Q: The target is adenosylcobinamide kinase: MTKRTILLIGGARSGKSNYAEALARETGDDVLFVATAEAGDDEMKRRIEVHKKARPAHWHTLETSCGVGGCIAEDKRIYDVVVLDCITPLTTNVLCKHMAVDGDDVSETAVENDVKVKINSIIEAMRQSSATYIIVSNEVGEGIIPLGASTRIYRDVLGRANQMLANACDEVYLMVAGIPLRIKPQ

The starting minibinder is: GYERVKELAREYARMKYADPDNIKYYSGEKEDIHIARATKPGTNIVYYIFILADGDDYDVYVPEKPKN

Predicted starting complex, target first:
């Protein structure tokens, strides 16, 4: 089976997560599902468990918010497919960490460098694996009106992360209303 | 719209036992990306609430505070 490296980008409720799961089911039985959402309270734990129960019971789940590439590398099992849902919380967690220390003085360069390290770790894990990778992320638009520094940093850094992943993946899809539009290769 | 963003920020602040009536917003009303900070009463603990809007649909992320 020829491995595939696939990035799915889209907005809220674009169907990106559902399509990722459908692709994984079609590709093989041994799936690692990497869930990046954090369970910070009892209600979030319930939501995570509901989503986990909706997935096939034989899939392995890895729950991590920051060290995705490292956690994948430490898992010694061999998979047909790795689903990474989603890149967005990785970027969110990095920015939150920097804002907690630096407040309004948060440095875009510092946040970007931290995110790049983590994205490169994921790309390295993907390149060294025989598994098909299906990576999910949020599409971010470019704002027309300048806004607060923190939100600009978040938009730019998530956009850069998506550009890095799109360059590293063989296939890129824009998810619109549950429909995949292939933008790489085109 | 922005009223829904404020509702979501308050809802997630309450889930963290933070003050839903004293939230700092780092984003403008017409943005599609919103960052809000809520503080847990009587502490220095803060939660950042990230809200990504796509029309009338929203993704919300509340990172757990780093351990220290």
């Amino acid at each position: 089976m020829t491995k595939r490296t696939i990035l799915l980008i889209g907005g809220a409720r674009s169907g990106k997560s559902n399509y990722a799961e459908a692709l994984a089911r079609e590709t093989g039985d041994d799936v690692l599902f990497v869930a990046t959402a954090e369970a910070g309270d009892d209600e979030m734990k319930r939501r995570i468990e509901v989503h986990k129960k909706a997935r096939p019971a034989h899939w392995h789940t890895l729950e991590t918010s920051c060290g995705v590439g490292g956690c994948i590398a430490e898992d010694k099992r061999i998979y047909d497919v790795v689903v990474l849902d989603c890149i967005t919380p990785l970027t969110t967690n990095v920015l939150c960490k920097h804002m907690a220390v630096d407040g309004d003085d948060v440095s875009e360069t510092a946040v970007e460098n931290d995110v790049k390290v983590k994205i490169n770790s994921i790309i390295e894990a993907m390149r060294q694996s025989s598994a098909t990778y299906i990576i999910v992320s949020n599409e971010v638009g470019e704002g027309i009106i300048p806004l607060g520094a923190s939100t600009r940093i978040y938009r730019d850094v998530l956009g850069r992360a998506n550009q890095m992943l799109a360059n590293a993946c063989d296939e890129v899809y824009l998810m619109v209303a549950g429909i995949p539009l292939r933008i790489k290769p085109q | 719209g922005y009223e829904r963003v404020k509702e979501l920020a308050r809802e997630y602040a309450r889930m963290k036992y933070a003050d839903p009536d004293n939230i700092k917003y780092y984003s403008g009303e017409k943005e599609d990306i919103h960052i809000a900070r809520a503080t847990k009463p009587g502490t220095n603990i803060v939660y950042y609430i990230f809200i990504l809007a796509d029309g009338d649909d929203y993704d919300v992320y509340v990172p757990e505070k780093p351990k220290n």

A: Every structure and outcome here is a computed prediction, not a laboratory measurement.

Q: How does the design with I35F, Y58I and V62N bind compared with the start?

A: It is predicted to bind about as well, so the start remains the baseline. On strand 1, F35 gives up target M99 but adds T92, L95, C96 and Y154. On strand 3, I58 reaches target M44, while N62 has no steady partner. The binder shifts and loses packing elsewhere, perhaps cancelling the gains.

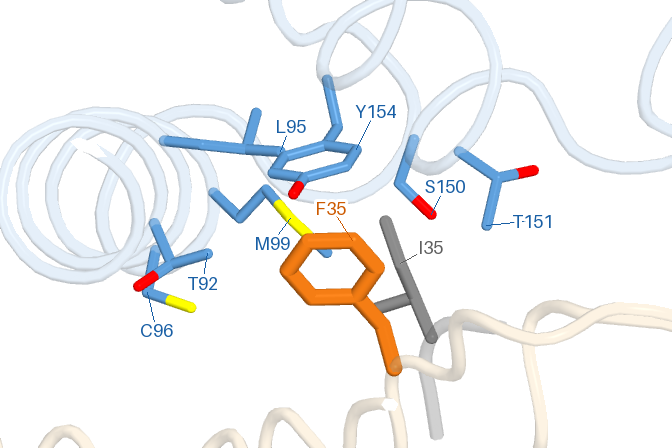
I35F near target T92, L95 and Y154, with the old side chain gray, the new one orange and target residues blue. Throughout, dashed lines are the polar contacts of just the one model drawn; the description keeps to bonds found in a majority of the models.

Q: Should I worry that E31D, P63A and P66E might wreck binding?

A: No, they are expected to enhance it greatly, and this becomes the baseline. Binder loop residue 31 trades a hydrogen bond with target T151 for packing against P146. On strand 3, A63 keeps target C96 but loses T92, and position 66 still lacks a steady contact. Binder R37 and V46 newly engage target V101. These contacts don't clearly explain so large a gain.

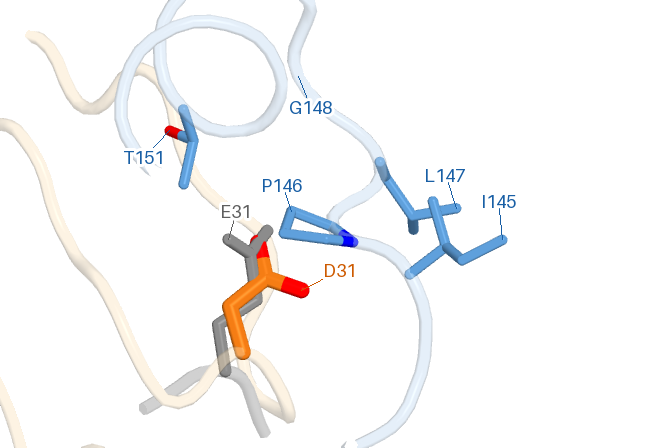
E31D beside target P146 and T151.

Q: Is D59W expected to keep, gain or lose binding?

A: It is expected to lose binding. Binder D59, on strand 3, forms a salt bridge with target K16 and a hydrogen bond with N138. Tryptophan makes neither, lying instead against target M44, R47 and I48 as the binder shifts. The new packing apparently cannot repay those polar bonds.

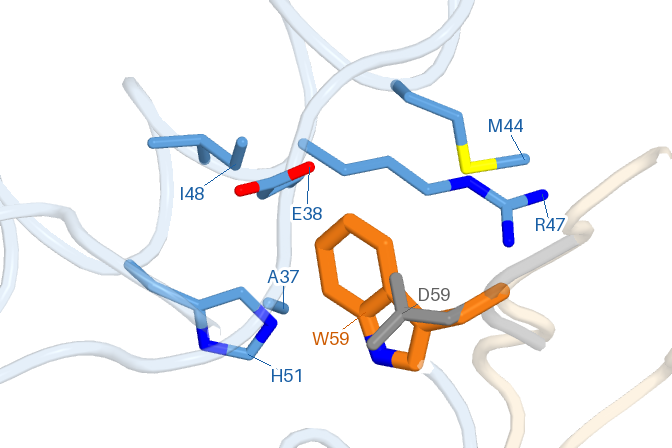
D59W near target M44, R47 and I48, with the old binder laid onto the new pose.

Q: I need a binder at least as good as the baseline. Do K16L, R37F and K65L clear that bar?

A: No, predicted binding falls far short. In the baseline, binder K16 on helix 1, R37 on strand 1 and K65 on strand 3 all hydrogen-bond to the target's backbone, K65 at C96, K97 and M99. Hydrophobic side chains cannot do this, which may be why no reliable binding arrangement emerges.

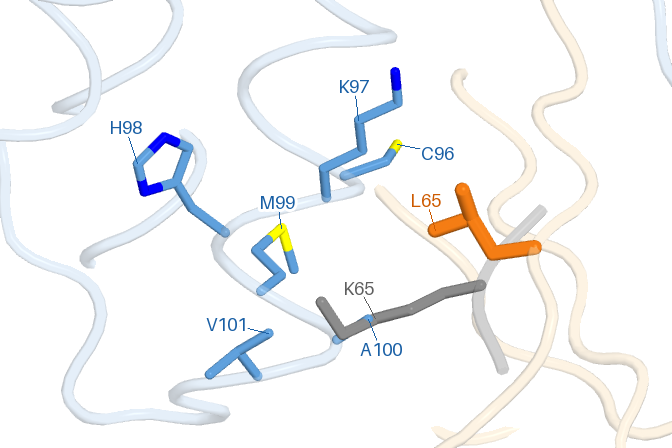
K65L beside target C96, K97 and M99.

Q: Do M15K, L52I and K65R improve or worsen binding?

A: They worsen it in the prediction. Binder K15 on helix 1 meets target D41, and I52 on strand 2 retains target N138 and Y154. Binder R65 keeps the backbone bonds to target C96 and M99 but drops K97. Such small differences leave the cause unclear.

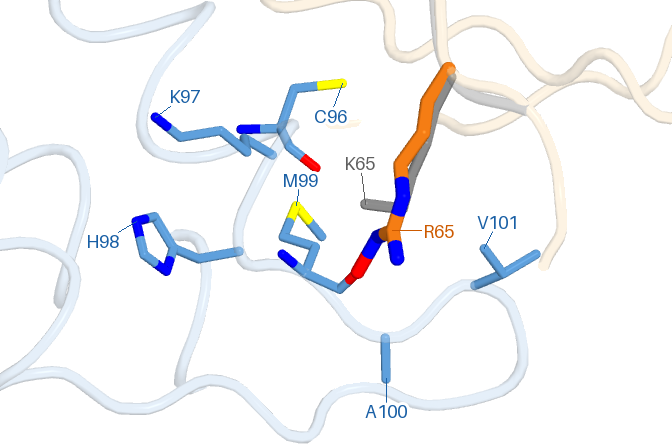
K65R beside target C96, K97 and M99.

Q: Up, down or flat: how do L52Y, D57R and D59K affect binding?

A: Predicted binding goes sharply down, and the binder cannot be placed with confidence. Its strand 3 aspartates, D57 and D59, pair with target R13 and K16 in the baseline, so reversing both charges probably turns attraction into repulsion. Tyrosine may also crowd the spot binder L52 fills.

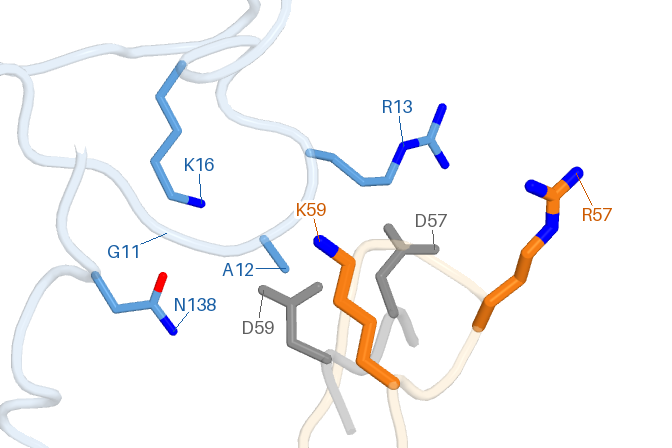
D59K and D57R near target R13, K16 and N138.

Q: How does the design with Y26A, Y58Q and K67R compare with the baseline?

A: It is modelled as binding more weakly. Binder Y26, in a loop, rests against target M99 and D104, whereas alanine only grazes that area. Binder position 58 still brushes target A12, and 67 still meets V101, so the missing ring is the likeliest cause.

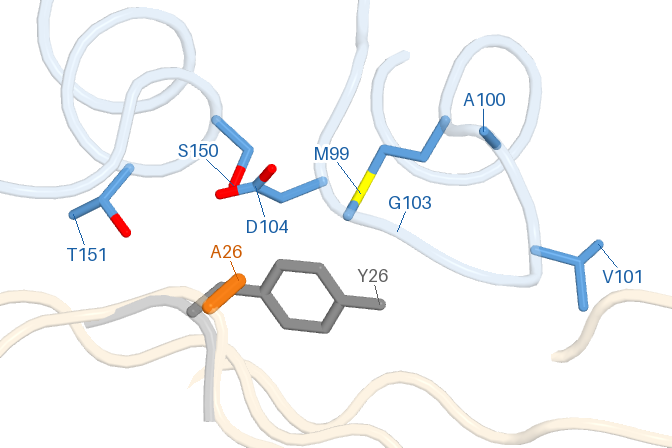
Y26A near target M99, D104 and T151.

Q: I'm worried E64H might ruin binding. Should I be?

A: No, it is predicted to enhance it, and the replacement joins the baseline. Binder E64 on strand 3 only skims target C96, while histidine packs against target E38 and hydrogen-bonds to it. A hydrogen-bond donor plausibly suits that acidic neighbor better than another negative charge.

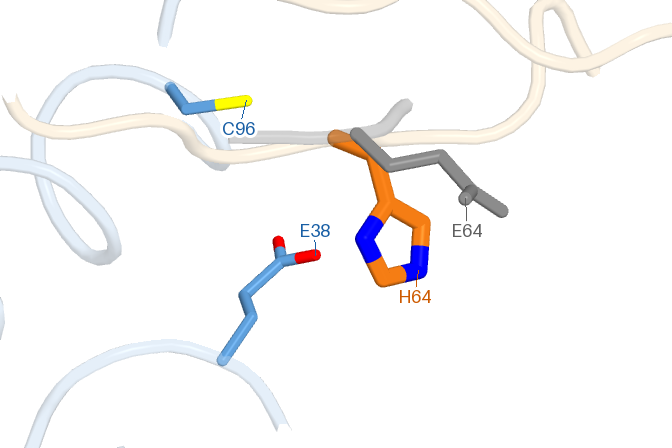
E64H with target E38 and C96.

Q: Would D31F, I33T and K67L keep, gain or lose binding?

A: They are predicted to lose it. Binder F31 spreads over the target loop from I144 to L147, and L67 keeps target V101. On strand 1, T33 retains target T151, Y154 and R155, but offers less nonpolar surface than isoleucine. That may matter, though the contacts don't settle it.

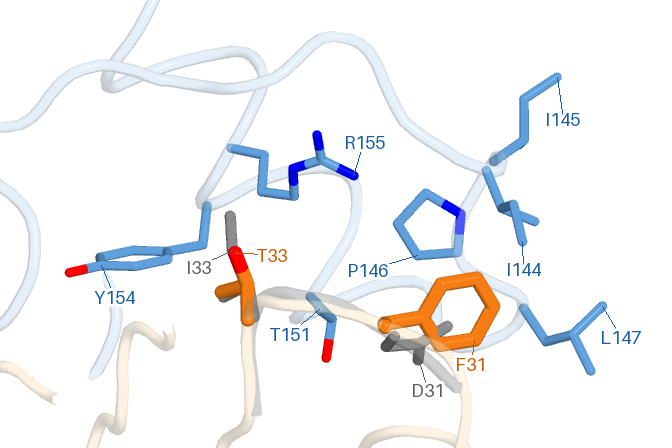
I33T and D31F near target P146, Y154 and R155.

Q: Does the design with Y26H, L52K and D59E at least match the baseline?

A: No, its computed binding falls short. Binder H26 keeps target M99, and E59 preserves the bonds to target K16 and N138. Binder K52 bonds to the backbone of target E139 but abandons leucine's packing against N138 and Y154, a plausible cost. Nearby, binder D54 also loses packing.

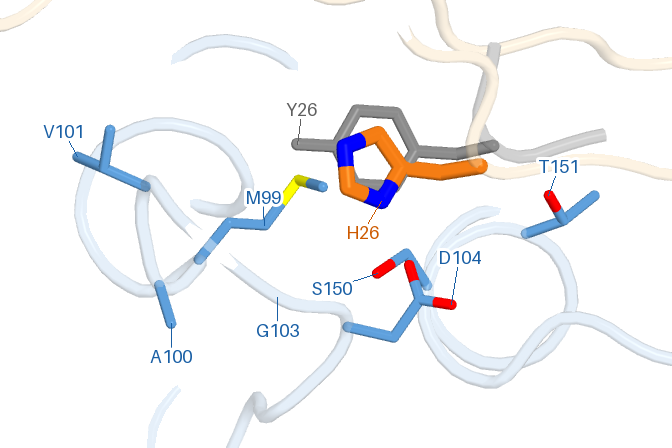
Y26H near target M99 and D104.

Q: Can you tell me whether Y12K, L52I and A63Y improve or worsen binding?

A: They worsen predicted binding greatly. On helix 1, K12 gains salt bridges to target D41 and E43, while binder I52 loses target N138. Binder Y63 adds hydrogen bonds to target P89, T92 and N93, yet bonds to target V101 and D102 disappear elsewhere. The bulky ring may disturb the fit, but its effect isn't isolated.

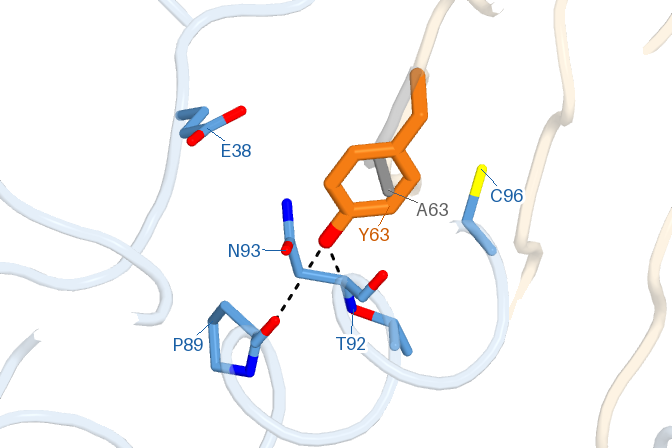
A63Y near target P89, T92 and N93.

Q: Up, down or flat for E11D, Y61Q and A63S?

A: Down, by prediction. On strand 3, Y61 lies across target C86, T88, P89 and T92 and hydrogen-bonds to N138; glutamine keeps only P89 and T92. That loss probably outweighs binder S63's new hydrogen bonds to target T92 and N93. Position 11, on the binder's helix, contributes little contact either way.

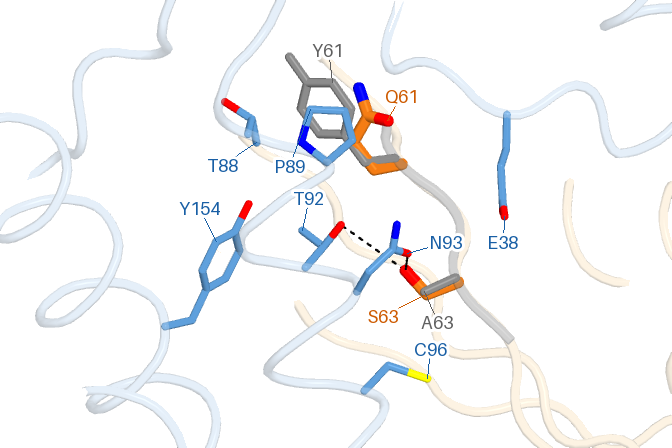
Y61Q and A63S near target T88, P89, T92 and N93.

Q: How does binding with I35Y, L52V and A63R compare with the baseline?

A: It is predicted to be far weaker, with no trustworthy pose to inspect. In the baseline, binder I35 touches target S150, and A63 sits against the target helix at T92, N93 and C96. Larger residues may not fit there, while valine may underfill the space binder L52 occupies.

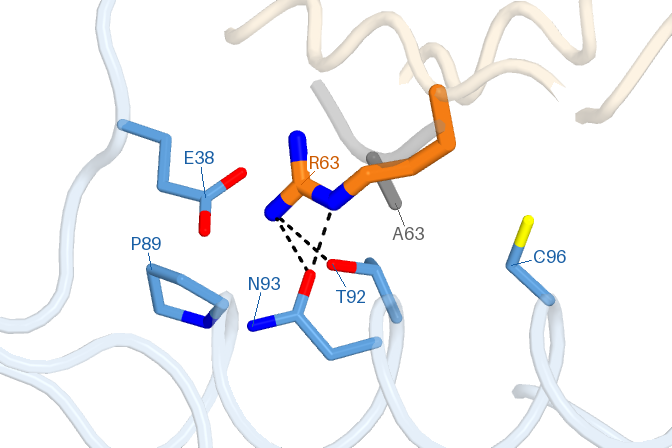
A63R near target T92, N93 and C96.

Q: Should I worry about D57I, V62H and H64K?

A: Yes, binding is predicted to worsen greatly. All three lie on strand 3. Isoleucine cannot form binder D57's salt bridge with target R13, lysine displaces the histidine bonded to target E38, and position 62 grows where valine only brushes the target. With no dependable placement, their separate effects remain uncertain.

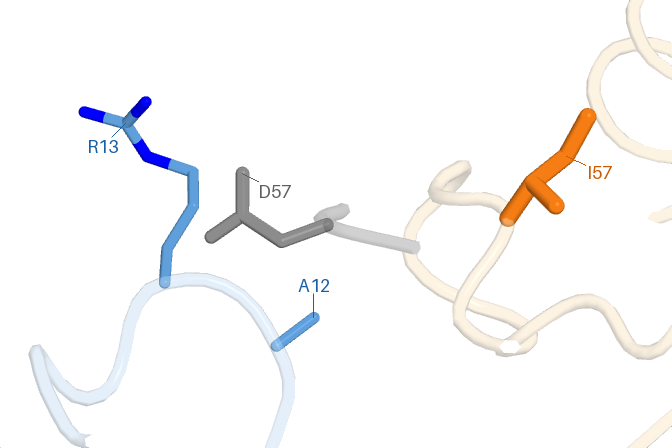
D57I near target A12 and R13, with the variant laid onto the earlier design's pose.

Q: Are K16Y, Y26F and T39F expected to keep, gain or lose binding?

A: They are expected to gain binding, and this becomes the baseline. Binder position 16 exchanges salt bridges with target E38 and D41 for packing against G40 and M44. Binder F26 loses tyrosine's hydrogen bonds but keeps target M99 and D104. On strand 1, F39 reaches target V101, where threonine has no steady contact. Added nonpolar packing may explain the joint gain.

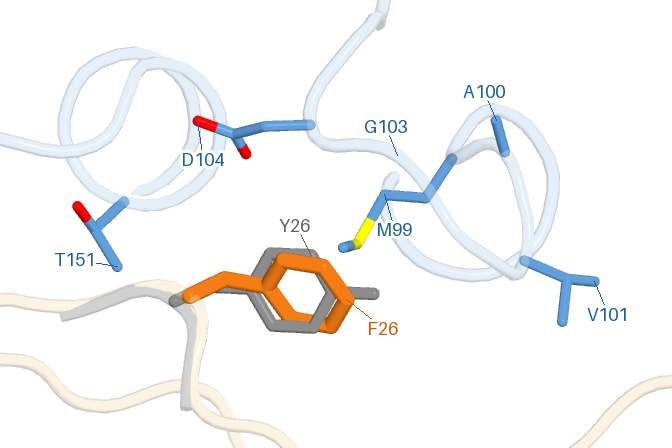
Y26F near target M99, V101 and D104.

Q: Which design is best overall?

A: The one carrying K16Y, Y26F, E31D, T39F, P63A, E64H and P66E. It has a confidently modelled interface and is predicted to bind far better than the start.

Its sequence is: GYERVKELAREYARMYYADPDNIKYFSGEKDDIHIARAFKPGTNIVYYIFILADGDDYDVYVAHKEKN

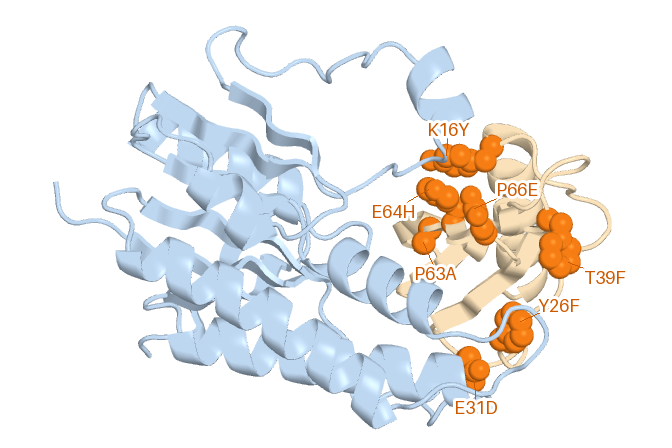
The final complex, with the target pale blue, the binder pale orange and side chains that differ from the start as orange spheres.

Q: What does this target want from a binder?

A: The predictions favor acidic residues at binder positions 57 and 59, facing target R13 and K16. Next to them, they favor a largely nonpolar face of binder I33, F50, L52 and Y61 over target T92, N138 and Y154, with a small alanine at 63.

Around that core, they favor aromatic rings at binder 16, 26 and 39, against target M44, M99 and V101 respectively. Histidine is preferred to glutamate at binder 64, and binder R37 and K65 supply hydrogen bonds to the target's backbone.

Designs fare worse when they remove or reverse the two acidic charges, strip those backbone bonds, replace binder L52, lose the ring at 26 or 61, or put bulk at 63. Only D59W and E64H appear alone, so the other preferences are inferred from contacts and grouped replacements.